Designing a minibinder for a PadR family regulator

The binder covers a surface of helices and neighboring arginine-rich strands on a PadR family transcriptional regulator from Paraburkholderia. It is an 85-residue minibinder that meets this target through its first and third helices. All structures here are computer models, and effects on binding are forecasts from scoring the modelled interfaces, not measurements.

Target sequence: MHAIVHALSLTGPVKADKSLSSHIDLTILAALDKQPMHGYALIAHLREVSDGLFDFPEGTIYPVLHALEQKGFVESDWEIGESGRKRRSYSITAAGKTELAGKAARWAQFSKAIDRFLRAAKVPKKA

Starting binder: PPPNMPPEVAAKLAEMKTTLNALLAEINAAGDDSPVAKKLKKATKKLLKDIEKVEKKDATDYTDDLDYLYYNLYSIIFKWADYIQ

Predicted structure:
């Protein structure tokens, strides 16, 4: 039991800011909506787009990909990688696009609400 | 470990083996000889052999090897979670 709990935990050695890790599935679905990606390409993409803020290890990304696939939001197939060895390519599904749209709408509402409080406090917005 | 293998790759391979061996120990302690349990043990042992094959490679870029191993690792871990539930 303890080994499986550790293996499935998303509380591993990711950065301490829990609010960043709680939106991993949103960022993965958004990335895959642009194009199919391998797991390592996805890790690099999330890091690059976020200017290093989303620097997630394999132990965080691969379990989320499996969970999203189990839920039917992504699908995957083997293809030949640059080395000639097989790589697992992930694609967003129609159900995944619907889930992404819902998550994006909820994020827009949340961020708008936070922005109203920040304007009242005169705290500068980040870019 | 091979002389050109990055230390972080060696650490990742060791962690995978520790995780899989801990899972095998738990299923063996449960004493379940069902077809589902036997199939899960066989798949886990096969992945351990695949990890050992990568451990013998002397390279600097293990990206494709690690992609293959991590996909199968978490595929097995999710099957383990279903078995325990």
């Amino acid at each position: 039991m303890h080994a499986i709990v550790h293996a499935l935990s998303l509380t591993g050695p990711v950065k301490a800011d829990k609010s960043l890790s709680s939106h991993i599935d949103l960022t993965i679905l958004a990335a895959l909506d642009k194009q199919p990606m391998h797991g390592y390409a996805l890790i690099a993409h999330l890091r690059e787009v976020s200017d290093g803020l989303f620097d997630f290890p394999e132990g965080t990304i691969y379990p989320v990909l499996h969970a999203l696939e189990q839920k039917g939001f992504v699908e995957s197939d083997w293809e030949i990688g640059e080395s000639g060895r097989k790589r697992r390519s992930y694609s967003i599904t129609a159900a995944g696009k619907t889930e992404l749209a819902g998550k994006a709408a909820r994020w827009a509402q949340f961020s708008k609400a936070i922005d109203r409080f920040l304007r009242a406090a005169k705290v500068p917005k980040k870019a | 470990p091979p002389p050109n293998m990055p230390p972080e790759v060696a650490a990742k391979l060791a962690e995978m083996k520790t995780t899989l061996n801990a899972l095998l120990a738990e299923i063996n302690a449960a004493g379940d000889d069902s077809p589902v349990a036997k199939k899960l043990k066989k798949a886990t042992k096969k992945l351990l052999k695949d990890i050992e094959k990568v451990e013998k490679k002397d390279a600097t870029d293990y990206t494709d090897d690690l992609d293959y191993l991590y996909y199968n690792l978490y595929s097995i871990i999710f099957k383990w979670a279903d078995y325990i539930q």

Mutations are always in the binder, and the residues they contact belong to the target. Each design is built from and compared with the reference, the best design so far, initially the starting binder.

1. A59E/L73K is predicted to strengthen binding. Neither original residue holds a steady contact with the target. The new E59, in a loop, grazes the target's R85, while K73 in helix 3 still has no regular partner. An acid near an arginine plausibly helps, but these sparse contacts cannot assign the credit. Both mutations enter the reference.

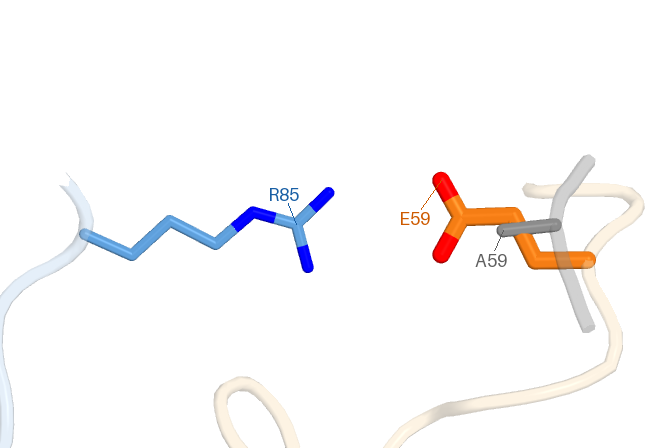
A59E beside the target's R85, with the old side chain gray, the new one orange and target residues blue. Each close-up shows one of several predicted models, with close polar atoms joined by dashes; the text goes by what most predictions agree on, which may be fewer bonds.

2. E59G/Y74F/I77E is expected to hurt. Glycine gives up the light contact with R85. In helix 3, F74 keeps the target's G59, Y62 and P63 but loses L8 and H66, and E77 also loses L8, a poor partner for a charged group. Thinner coverage of L8 may contribute, and the reference stands.

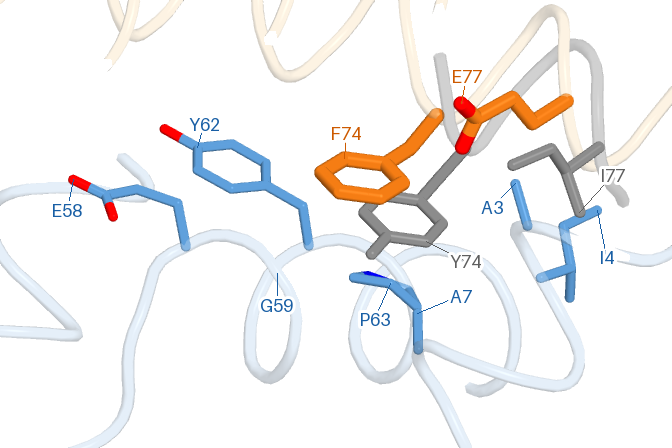
Y74F and I77E with the target's A7, G59, Y62 and P63.

3. The calculation disfavors F78Y/I84F. Tyrosine at 78, in helix 3, still lies against the target's L8, P63 and H66 but loses A67. F84 gains contact with M1 and I4, and the binder's E26 gains a backbone hydrogen bond to H2. The added hydroxyl may suit its largely nonpolar surroundings poorly, though it is not tested alone. Neither mutation is kept.

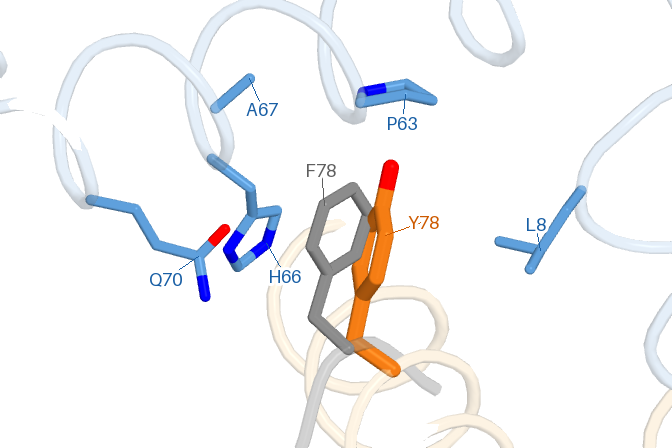
F78Y among the target's L8, P63, H66, A67 and Q70.

4. Y74H is predicted to weaken binding greatly and is dropped. Like phenylalanine, histidine retains G59, Y62 and P63 on the target but loses L8 and H66. Gains elsewhere, including a salt bridge from the binder's E59 to R85, do not compensate. The full reach of tyrosine seems to matter here.

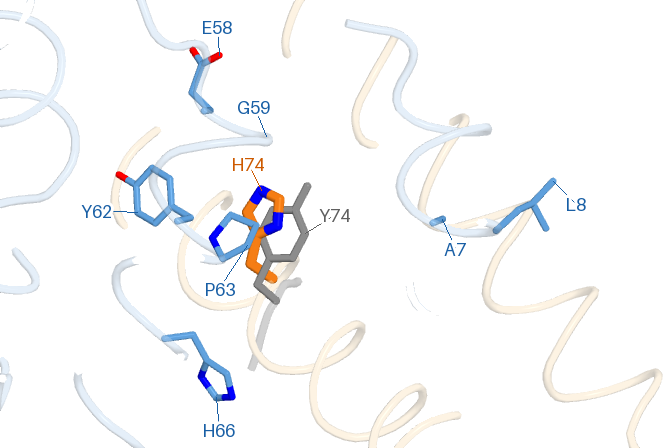
Y74H with the target's L8, G59, Y62, P63 and H66.

5. F78I is strongly disfavored, so phenylalanine stays. Its ring spans the target's L8, P63, H66 and A67, whereas the isoleucine variant cannot be placed reliably on the target. Both side chains are hydrophobic, which suggests that this site also demands the size and flat shape of the ring.

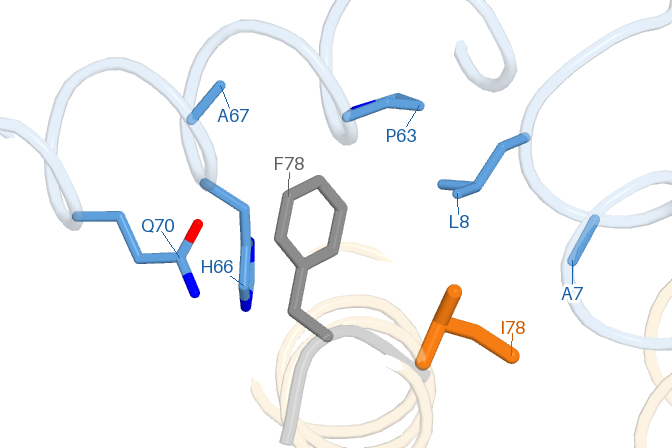
F78I, laid onto the reference pose, near the target's L8, P63, H66 and A67.

6. A22G/D64E/N72Q is expected to hurt. In helix 3, D64 rests against the target's R85, while the longer E64 instead makes a hydrogen bond to S83 and a salt bridge with R87. G22 brushes A3, and Q72 touches W78 as lightly as asparagine did. These contacts do not explain the loss, although glycine may destabilize helix 1. The reference is unchanged.

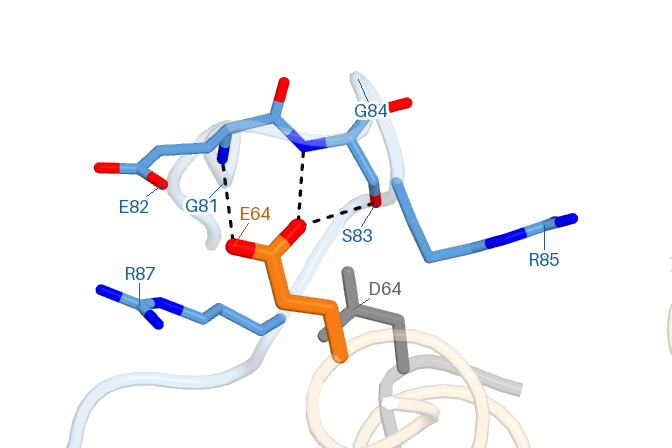
D64E beside the target's S83, R85 and R87.

7. T19V/I77G is predicted to weaken binding. V19 in helix 1 gains contact with the target's L8, but removing the side chain at 77 leaves only glancing contact with L8 and L10. The valine may not repay the lost isoleucine and the cost of glycine in a helix. Neither is carried forward.

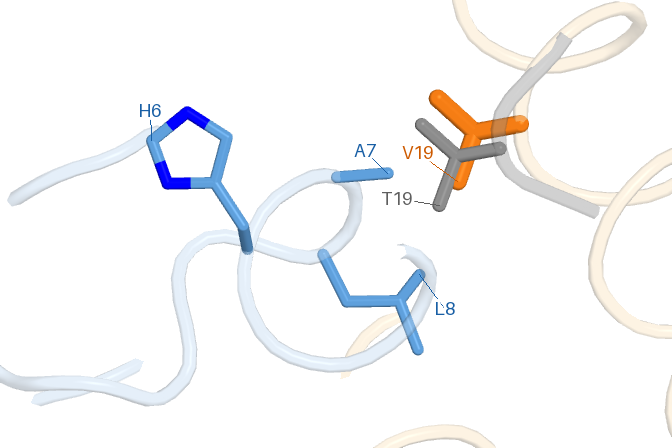
T19V near the target's H6, A7 and L8.

8. The calculation heavily disfavors T19R/T63H/F78N. In the reference, T19 has no steady partner, T63 in helix 3 leans on the target's Y40, and F78 covers the patch around L8 and P63. The variant has no dependable binding arrangement and is discarded. Small, polar asparagine at 78 is a likely cause, given design 5, but the others may contribute.

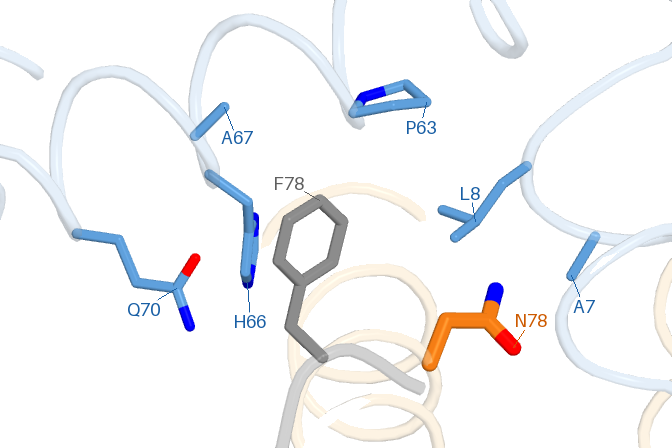
F78N, laid onto the reference pose, near the target's L8, P63, H66 and A67.

9. E26I/Y70I/F78L is expected to hurt badly. It replaces a helix 1 glutamate resting on the target's H2, a helix 3 tyrosine covering E58 and Y62, and the phenylalanine at 78. No convincing complex emerges. Aliphatic side chains may be poor substitutes for the broad rings, though their effects cannot be separated. The reference stays.

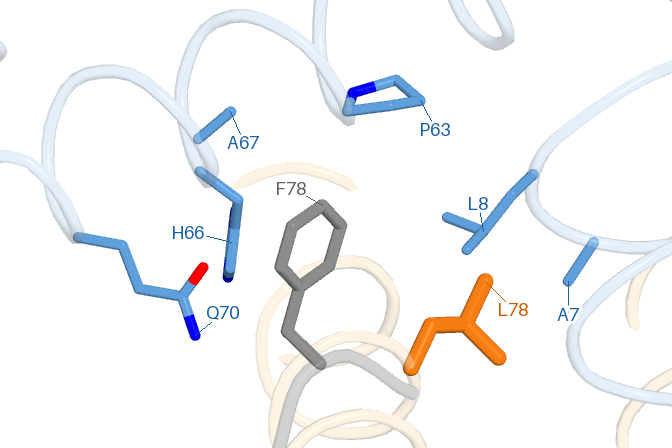
F78L, laid onto the reference pose, near the target's L8, P63, H66 and A67.

10. K12H is predicted to weaken binding sharply and is not kept. From helix 1, lysine lies along the target's E58 and forms a salt bridge with it. Histidine, shorter and mostly uncharged, offers only a hydrogen bond. This single change suggests that E58 needs a long, positively charged partner.

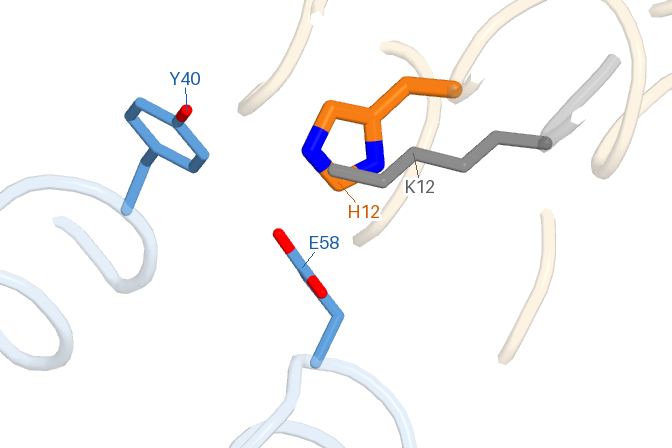
K12H with the target's Y40 and E58.

11. D64E/F78Y is strongly disfavored. E64 again reaches the target's S83 and R87 and adds a hydrogen bond to the backbone of E82. Y78 keeps L8 and P63 but loses H66 and A67. The polar gains may be outweighed by a poorer fit at 78, although neither mutation is isolated. Both are dropped.

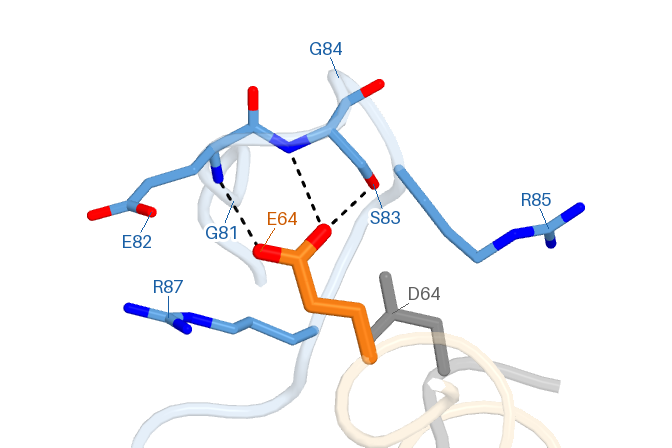
D64E with the target's E82, S83, R85 and R87.

12. D64Y is predicted to strengthen binding. Where aspartate touches only the target's R85, tyrosine lies across R85, K86 and R87. An aromatic ring can rest against the long side chains of basic residues and attract their charged tips, which may explain why it serves better than the acid. Y64 joins the reference.

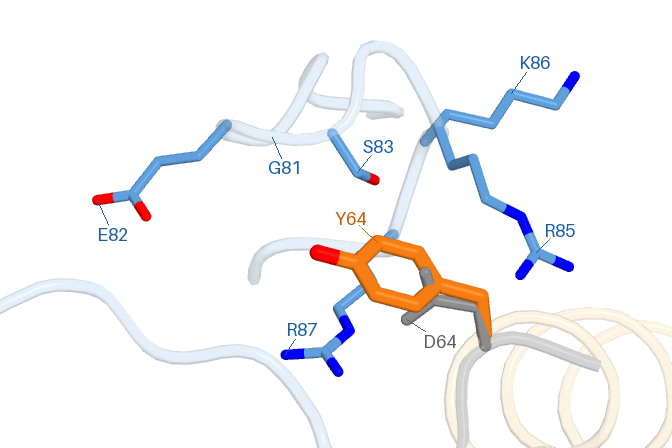
D64Y beside the target's R85, K86 and R87.

13. E26Q/D67Y/I77L is expected to hurt severely. In the new reference, E26 touches the target's M1 and I4, and I77 touches L8. D67, in helix 3, sits against Y40 and R87 and hydrogen-bonds to Y62 and the backbone of R88. The variant's placement is uncertain, and it is set aside. Bulky tyrosine could disrupt that polar network, but blame cannot be apportioned.

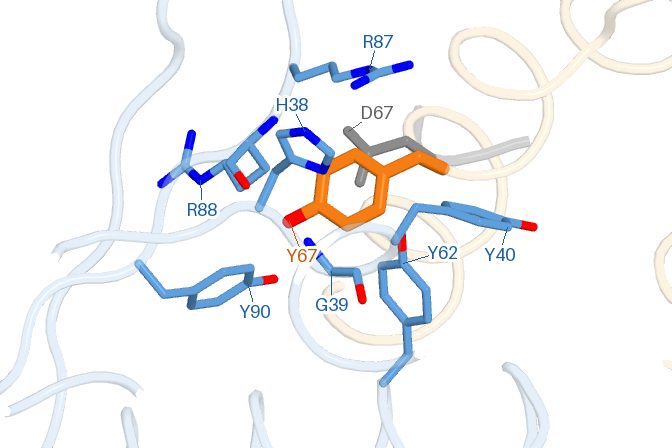
D67Y, laid onto the reference pose, among the target's Y40, Y62, R87 and R88.

14. The calculation favors Y70W/S75Y/A81K, all in helix 3. Tryptophan keeps the target's E58 and Y62 and extends to Y40, with which it also forms a hydrogen bond. Y75 and K81 turn marginal contacts with H66 and L8, respectively, into fuller ones. The binder's D61 gains a salt bridge with R87, while Y64 loses K86. Larger side chains probably fill out the interface, and all three enter the reference with shared credit.

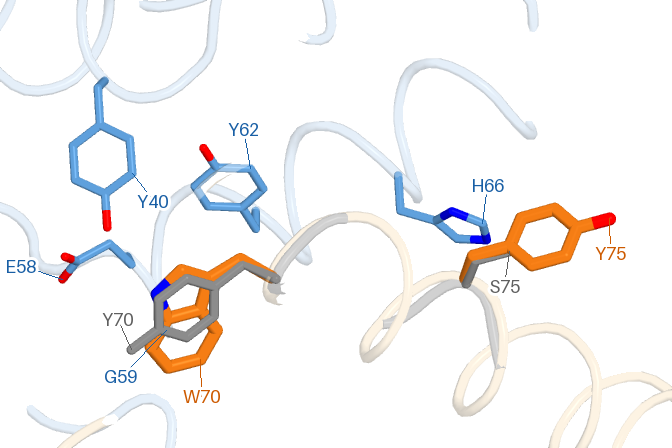
Y70W and S75Y with the target's Y40, E58, Y62 and H66.

15. K12Y/K81A is predicted to weaken binding greatly. It removes both the charge paired with the target's E58 and the long side chain lying on L8, and no trustworthy complex results. Losing the salt bridge could suffice, as design 10 suggests, so this says little about K81 alone. Both lysines stay.

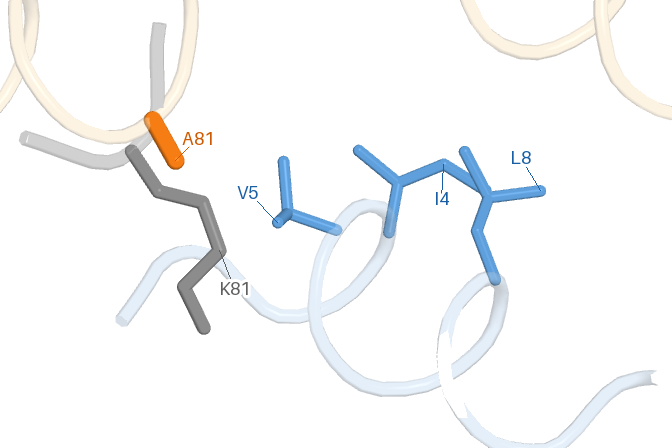
K81A near the target's I4, V5 and L8.

16. K12E/I77L/F78L is heavily disfavored and is discarded. Glutamate would face the target's E58 with a like charge. The leucines replace I77, which covers I4 and L8, and F78, which now reaches Q70 as well. The variant has no well-defined placement, consistent with the sensitivity of positions 12 and 78.

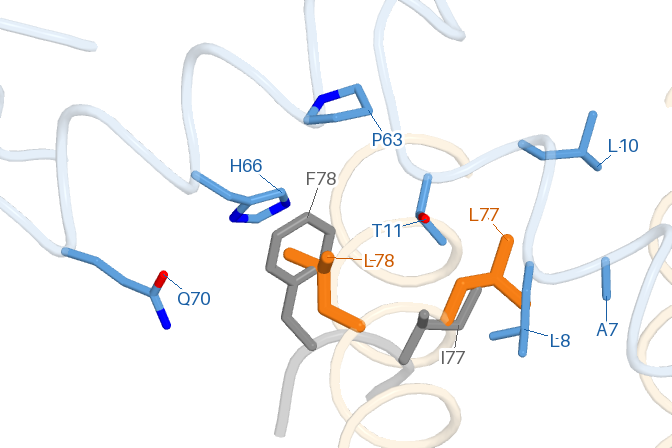
F78L and I77L with the target's L8, P63, H66 and Q70.

The best design overall is design 14, which carries A59E/D64Y/Y70W/L73K/S75Y/A81K. Its interface is modelled with confidence, and it is predicted to bind far better than the starting binder.

Final binder: PPPNMPPEVAAKLAEMKTTLNALLAEINAAGDDSPVAKKLKKATKKLLKDIEKVEKKDETDYTYDLDYLWYNKYYIIFKWKDYIQ

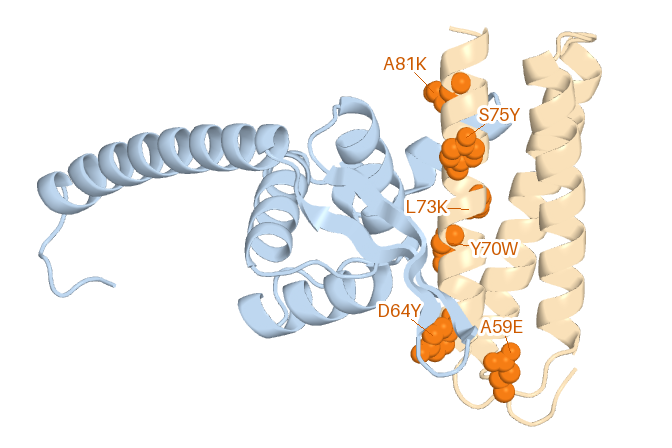
The final complex, with the target pale blue, the binder pale orange and side chains that differ from the start as orange spheres.

The predictions favor a binder that lays aromatic side chains along helix 3 and flanks them with matched charges. The clearest preferences are phenylalanine at 78 against the target's L8, P63, H66 and A67, tyrosine at 74 over G59, Y62 and P63, lysine at 12 opposite E58, and tyrosine at 64 against R85 and R87. W70, Y75 and K81 are favored as a group.

With less direct evidence, the models also support keeping isoleucine at 77 on the target's I4 and L8, and aspartate at 67 for its hydrogen bonds. The binder's Y68 and Y71 cover W78, and its acids at 59, 61 and 65 pair with R85 and R87. The calculations argue against shrinking the ring at 74, replacing the phenylalanine at 78 or removing the positive charge at 12. They also caution against trusting extra hydrogen bonds or salt bridges when a design gives up close nonpolar contact elsewhere.